Side-chain substitutions in a nanobody directed at a Streptomyces DUF6907 protein

The starting design was a nanobody (VHH) modelled against a DUF6907 domain-containing protein from Streptomyces, with its CDR loops and part of its framework resting on a largely acidic surface. Every structure and binding effect described here was computed, and none was measured in an experiment.

Target sequence: MSTPRTITIPTADHGDVQVTEPDWCTADHTGEAYREDIEHTGAETHLVVFTACHGPVRTLPIGFLWRPFSPTNNQIMATLLMADDWHELDPAALTRAADSLTGHATTLRVYARQLNELQAHGGENQ

Starting nanobody: QVQLVESGGGLVQPGGSLRLSCAASGFTFSKSNLYWVRQAPGKGPEWLSHMHYDGSIIKYTDSVKGRFTISRDNAKNTLYLQMNSLKPDDTAVYYCVARPGYRNRPYYWGQGTQVTVSS

Co-folded model of the target and the binder:
């Protein structure tokens, strides 16, 4: 179990700011300009989808985000990248996204069964 | 690829006005934090103004507060800086800076535009 550490981040509006870095944060914190821009980001987890031609495709990265000095949202959130856009999700929103993905997994299995039937009977009227 | 291209700089007399524009491409502009930074000869960069990606937070450094106005047009992917009541001390290269909303992204800088305020 890692121990939280204190780091110093220079800012344009508050000078050097000392912050306690959470143990899940993997950010290097270089280049922060404003105190409110300080963010902690966790490691990303991906959905891996296997393909025939190119091996695994990694998609839907998710990880933690926290902006402790944000005036609009200083809560720890999850970030999920979908359709070239990222979304900050609280626990309820993340659960709803999980329910939607579960439903789509059911749809994929329905398509797989139907595809088996189509392939078994494909070309019979040719 | 991220591109930021500033324009609208030039020579102006004290008390005058200029409007800087920054055309952006290669990232989701509407979900990016945006900044104006200036650098005078022999000095370090001065971060003048900050606009949050949701449009709710606008901050100015004291040296420009009340004289400069940052604004964005998401439909045109363009950031603006209206500079009024210009002083010789405002002479600098002005940079458009963006931090896209995806996690752990660096600050991206434009090439800069020269503003010179002199009699």
């Amino acid at each position: 179990m890692s121990t939280p550490r204190t780091i110093t981040i220079p800012t344009a509006d508050h000078g050097d700011v000392q912050v306690t870095e959470p143990d899940w944060c993997t950010a290097d914190h270089t280049g922060e300009a404003y105190r409110e821009d300080i963010e902690h980001t966790g490691a990303e987890t991906h959905l891996v989808v296997f393909t025939a031609c190119h091996g695994p495709v990694r998609t839907l990265p998710i990880g933690f985000l926290w902006r402790p000095f944000s005036p609009t949202n200083n809560q720890i959130m999850a970030t999920l990248l979908m359709a070239d856009d990222w979304h900050e999700l609280d626990p309820a929103a993340l659960t709803r996204a999980a329910d939607s993905l579960t439903g789509h997994a059911t749809t994929l299995r329905v398509y797989a069964r139907q595809l088996n039937e189509l392939q078994a009977h494909g070309g019979e009227n040719q | 690829q991220v591109q930021l291209v500033e324009s609208g700089g030039g020579l102006v007399q004290p008390g005058g006005s200029l409007r800087l524009s920054c055309a952006a491409s290669g990232f989701t502009f509407s979900k990016s934090n945006l900044y104006w930074v200036r650098q005078a000869p022999g000095k370090g960069p001065e971060w003048l103004s900050h606009m949050h990606y949701d449009g709710s937070i606008i901050k100015y450094t004291d040296s420009v507060k009340g004289r400069f106005t940052i604004s964005r047009d998401n439909a045109k992917n363009t950031l603006y800086l209206q500079m009024n009541s210009l002083k010789p001390d405002d002479t600098a290269v002005y940079y458009c800076v963006a931090r896209p909303g995806y996690r752990n992204r660096p600050y991206y800088w434009g090439q800069g535009t020269q503003v010179t305020v002199s009699s």

Residues are numbered sequentially along each chain, not by an antibody scheme. CDR3 reached the target's E32, D37, E44 and W86, while CDR2 lay against E36, the P71–T72 loop and W86. CDR1 touched Y34, D37 and D85, and the nanobody's framework residue W47 rested on the target's A12, A33 and Y34. Each candidate was compared with the reference, the best design up to that point.

The first candidate combined R103->K and Y107->N in CDR3. R103 had formed a salt bridge with the target's E44 and hydrogen bonds to T79 and the backbone of G42 and F64. Y107 had packed along target residues G31 to A33, hydrogen bonding to D37 and the A33 backbone. Predicted affinity decreased, and no reliable binding pose emerged. Lysine offers fewer hydrogen bond donors than arginine and asparagine lacks the ring, so either change could have been responsible.

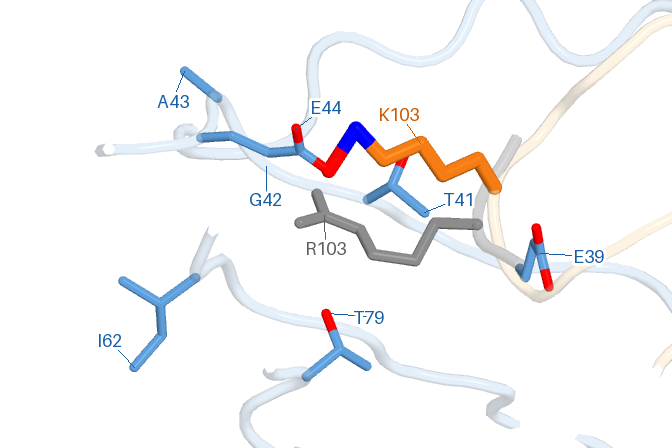
R103->K beside target residues including T41, E44 and T79, with the old side chain gray, the new one orange and the target blue. The close-ups each come from a single predicted structure, whose polar contacts are dashed; a bond that most other predictions lack is treated as absent in the text.

R99->H altered a CDR3 arginine that paired with the target's E32 and hydrogen bonded to the D37 backbone. The result was a decrease in predicted affinity, with the pose uncertain. Histidine is shorter and mostly uncharged, so it probably could not sustain the salt bridge.

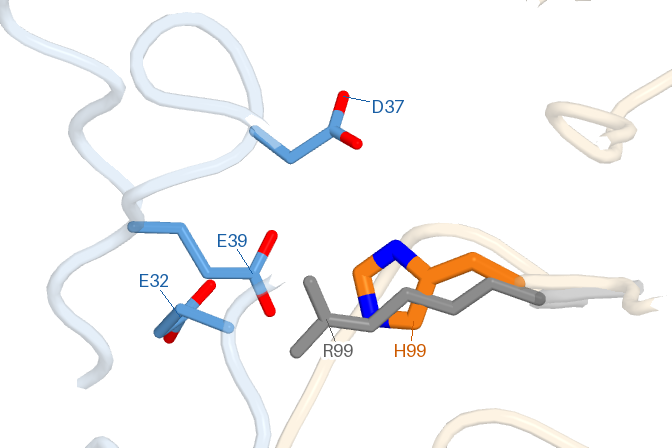
R99->H with target residues E32, D37 and E39.

Y107->K, made alone, replaced the ring lying along the target's G31 to A33 with a flexible, positive chain. Predicted affinity fell, and the model could not place the nanobody with confidence. A charge complementary to the nearby acids was apparently no substitute for the tyrosine.

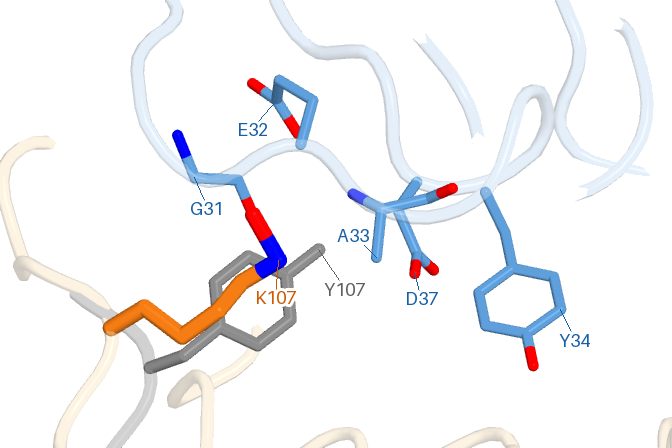
Y107->K with target residues G31 to Y34 and D37.

Y107->I put a branched hydrocarbon where the tyrosine had hydrogen bonded to the target's A33 and D37. This candidate also decreased predicted affinity and lacked a dependable pose. Isoleucine has neither a flat face nor a polar tip, and both may have mattered.

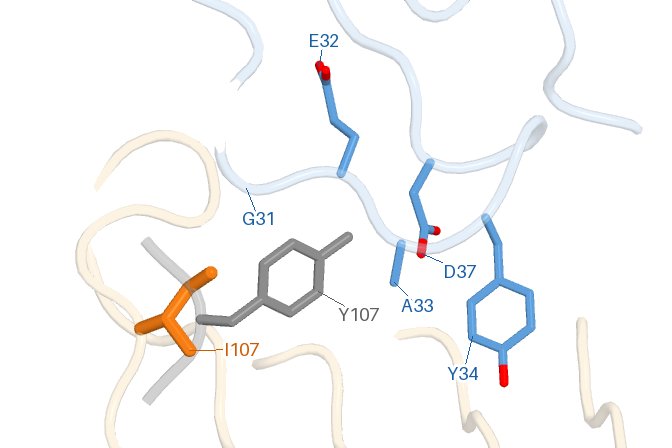
Y107->I with target residues G31 to Y34 and D37.

Y107->F kept the ring that packed on the target's G31 to A33 and removed only the hydroxyl. Predicted affinity decreased, again without a settled pose. The comparison suggested that the hydroxyl, the likely partner of the target's D37, was itself important.

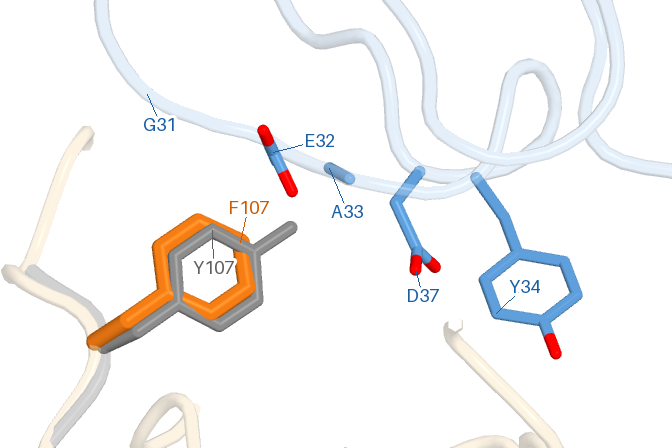
Y107->F with target residues G31 to Y34 and D37.

Y107->V placed a small nonpolar residue at the same contact with the target's A33 and D37. Lower predicted affinity followed, and the binding mode was unresolved. Like the other replacements, valine could not present a hydroxyl at the end of a ring.

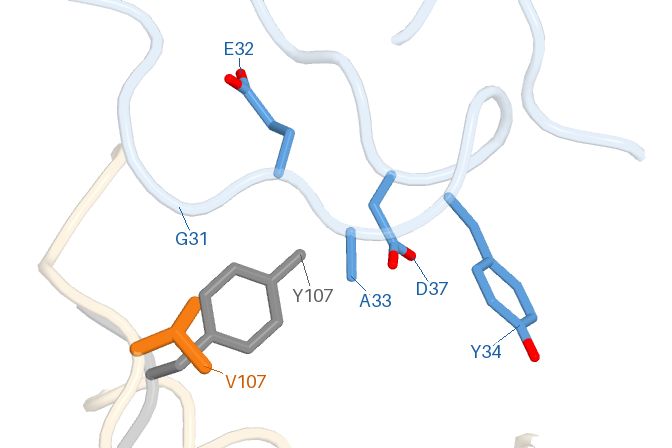
Y107->V with target residues G31 to Y34 and D37.

Another candidate joined Y35->K in CDR1 with G101->R in CDR3. Y35 had packed on the target's Y34 and hydrogen bonded to D37, while G101 had bonded to W86 through its own backbone. The pair decreased predicted affinity and gave no trustworthy pose. Loss of the ring or crowding by the arginine could explain this, but the two could not be separated.

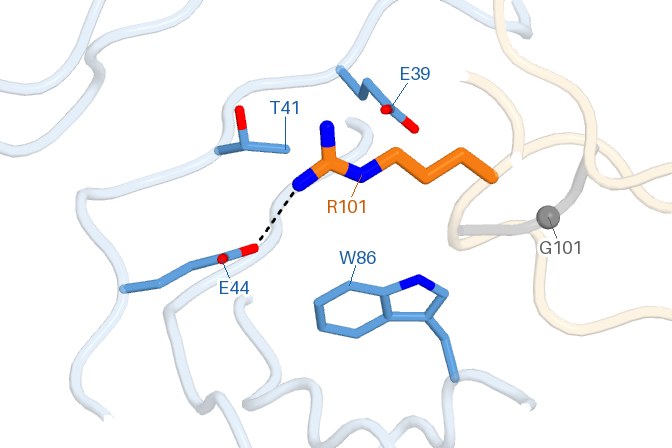
G101->R with target residues E39, T41, E44 and W86.

Y102->F was paired with Y107->T. In CDR3, Y102 had hydrogen bonded to the target's E44 and packed on W86, and Y107 had held A33 and D37. Predicted affinity dropped, with the pose in doubt. Since changing Y107 alone had repeatedly been costly, this said little about Y102.

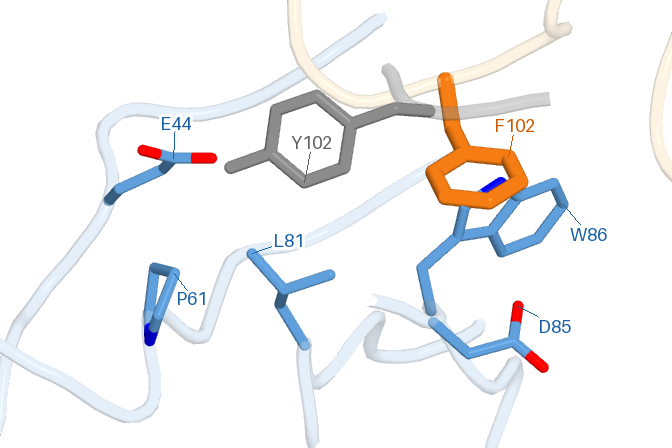
Y102->F, laid onto the earlier design's pose, with target residues including E44, L81 and W86.

K31->Y exchanged the CDR1 lysine that formed a salt bridge with the target's D85 for an aromatic residue. Predicted affinity decreased, and no convincing complex was obtained. Losing the charge pair was the simplest explanation. The starting design therefore remained the reference.

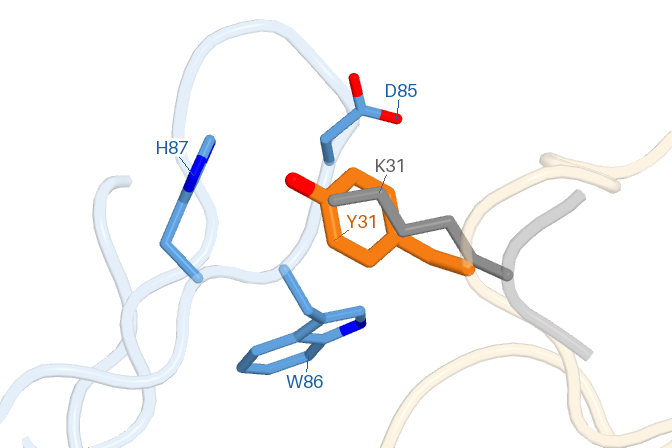
K31->Y with target residues D85, W86 and H87.

H50->S in CDR2 was made together with G101->L in CDR3. H50 had packed on the target's Y34 and E36 and hydrogen bonded to E36, and the G101 backbone had bonded to W86. Predicted affinity increased, and this candidate became the reference. S50 touched only Y34, while the L101 backbone now bonded to the target's R67. The nanobody's T28 gained packing on W86, and its H52 engaged E36 and P71, although I57 lost T72 and R99 lost the D37 backbone. The interface appeared to have resettled, and neither substitution could be credited alone.

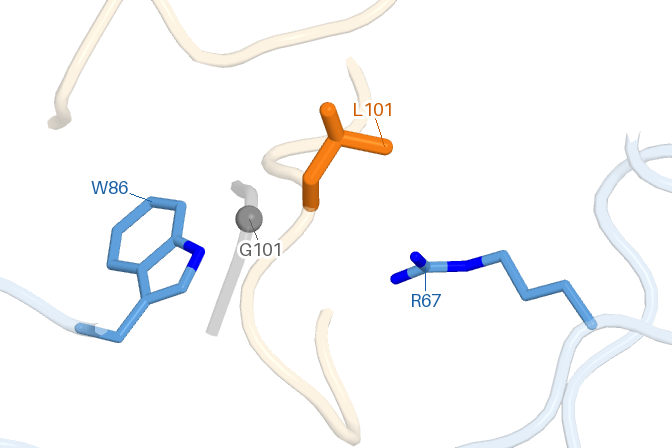
G101->L with target residues R67 and W86.

L101->I changed the branching of the residue whose backbone bonded to the target's R67. The substitution decreased predicted affinity. That bond survived, but the nanobody's T28 and K31 lost their contacts with the target's W86. Branching closer to the backbone may have shifted the loop and, with it, the seating of CDR1.

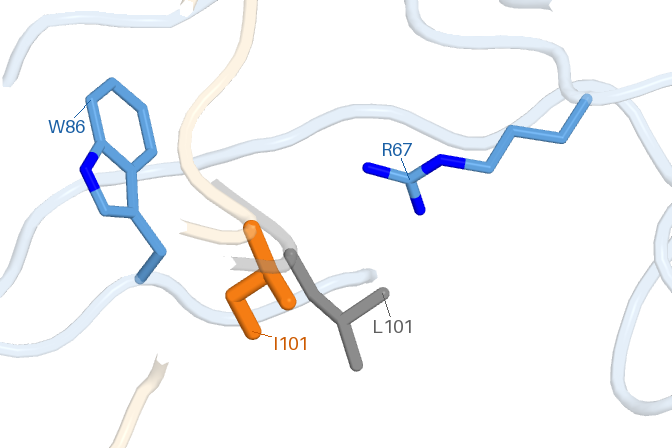
L101->I with target residues R67 and W86.

S50->M lengthened a CDR2 side chain that touched only the target's Y34. Predicted affinity rose, and the methionine was carried forward with L101. M50 packed on both Y34 and E36, although the nanobody's Y107 lost a hydrogen bond to the Y34 backbone. The longer, flexible chain probably filled space that serine had left empty.

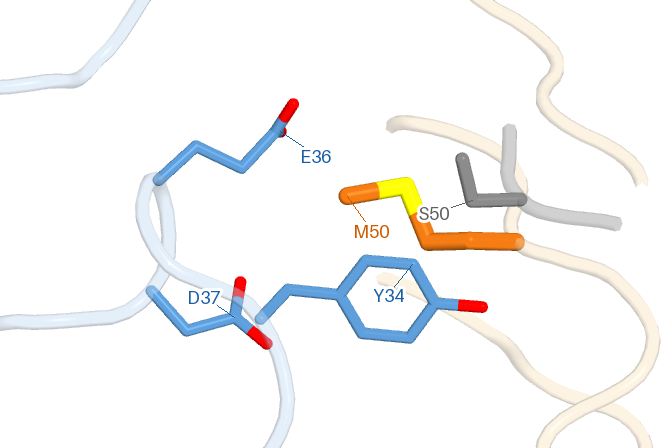
S50->M with target residues Y34, E36 and D37.

R103->S shortened the arginine that paired with the target's E44, bonded to the G42 and F64 backbones and packed on T41, G63 and T79. Predicted affinity decreased sharply, and the pose became unreliable. Serine has neither the reach nor the charge for these interactions, which pointed to R103 as an anchor.

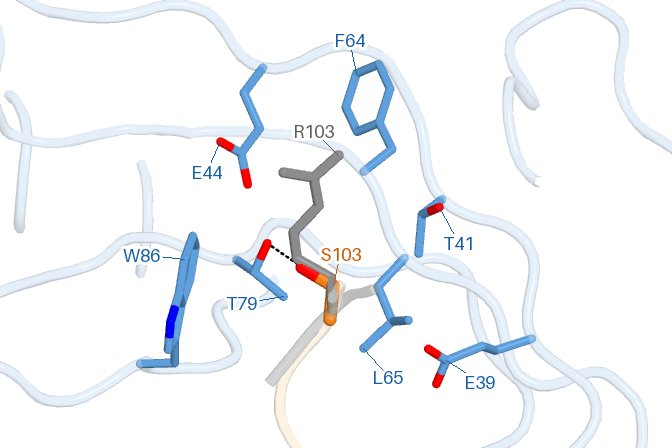
R103->S with target residues including T41, E44, F64 and T79.

T28->W in CDR1 was combined with H52->L in CDR2. T28 had packed on the target's W86, while H52 had hydrogen bonded to E36 and packed on E36 and P71. A large decrease in predicted affinity resulted, with no credible pose. Tryptophan may have been too bulky, and leucine could not keep the hydrogen bond, but neither was tested alone.

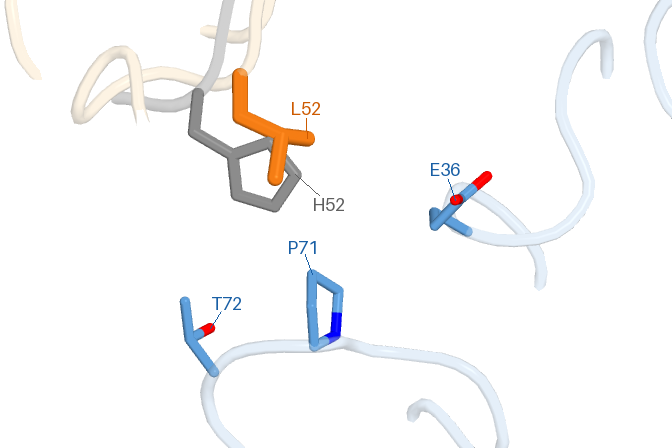
H52->L with target residues E36, P71 and T72.

S56->E introduced an acid at a CDR2 position that only grazed the target's T72. Predicted affinity fell steeply. E56 made no persistent contact, and the nanobody's T28 and K31 lost the target's W86, although R103 gained hydrogen bonds to T79 and the G63 backbone. Repulsion from the acidic surface was plausible, but the local contacts did not explain so large an effect.

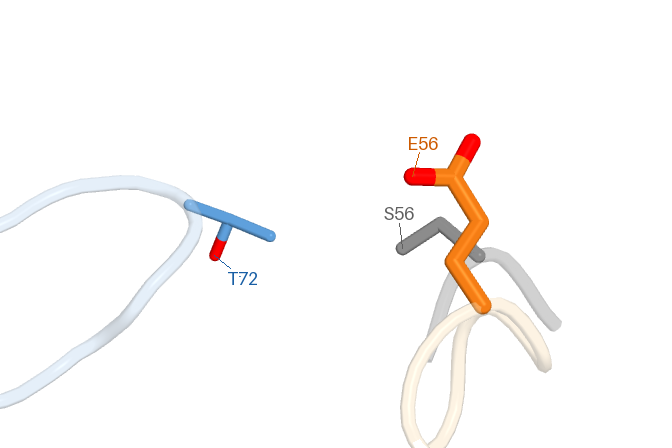
S56->E with target residue T72.

H52->Y enlarged the CDR2 ring that hydrogen bonded to the target's E36 and packed on P71. Predicted affinity increased greatly, making this candidate the reference. Y52 gave up E36, hydrogen bonded to S70 and packed on S70 and P71. The nanobody's Y53 and D54 gained contacts with T72, and its N33 bonded to D37, while W47 lost packing on A12 and Y107 on E32. The longer ring seemed to seat CDR2 more fully against the target's S70–T72 loop.

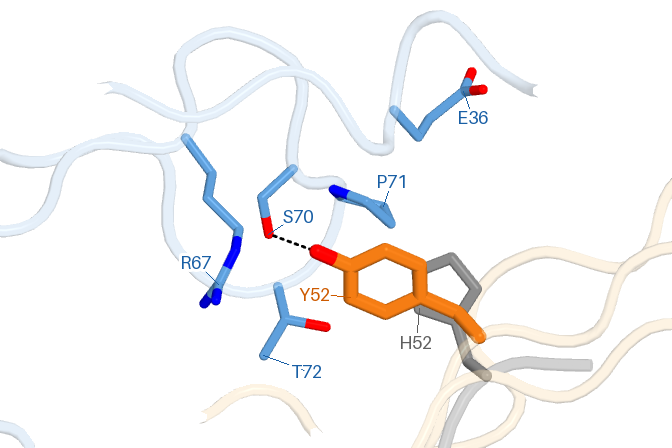
H52->Y with target residues E36, R67, S70, P71 and T72.

This was the best design overall. It differed from the start by H50->M, H52->Y and G101->L, and had a confidently modelled interface and a much higher predicted affinity.

Final nanobody: QVQLVESGGGLVQPGGSLRLSCAASGFTFSKSNLYWVRQAPGKGPEWLSMMYYDGSIIKYTDSVKGRFTISRDNAKNTLYLQMNSLKPDDTAVYYCVARPLYRNRPYYWGQGTQVTVSS

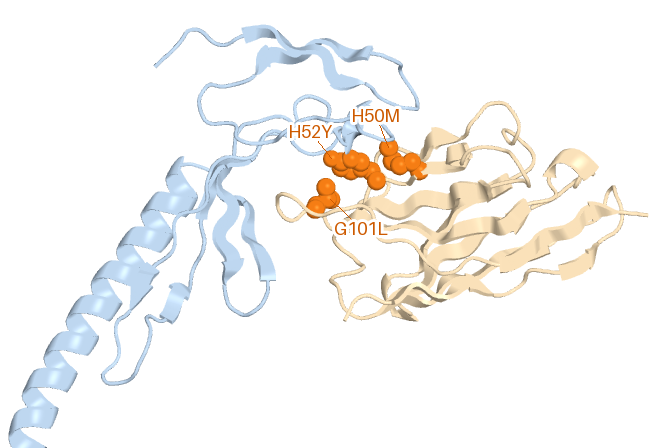
The final complex, with the target pale blue, the nanobody pale orange and the side chains that differ from the start as orange spheres.

Taken together, the predictions favored a binder that met the target's acids with well-placed positive side chains: R103 at E44, R99 at E32 and K31 at D85. They favored tyrosine at binder position 107, with its ring on the target's A33 and its hydroxyl available to D37, and tyrosine at 52 against S70 and P71. Methionine was preferred to serine at 50, beside the target's Y34, and leucine to isoleucine at 101, beside R67. The binder's Y35 and Y102 also contacted the target, but were never varied alone. The predictions argued against shortening R103, removing the charges at 31 and 99, replacing Y107 even with phenylalanine, or placing glutamate at 56. Loss of the CDR1 contacts with the target's W86 also accompanied lower predicted affinity.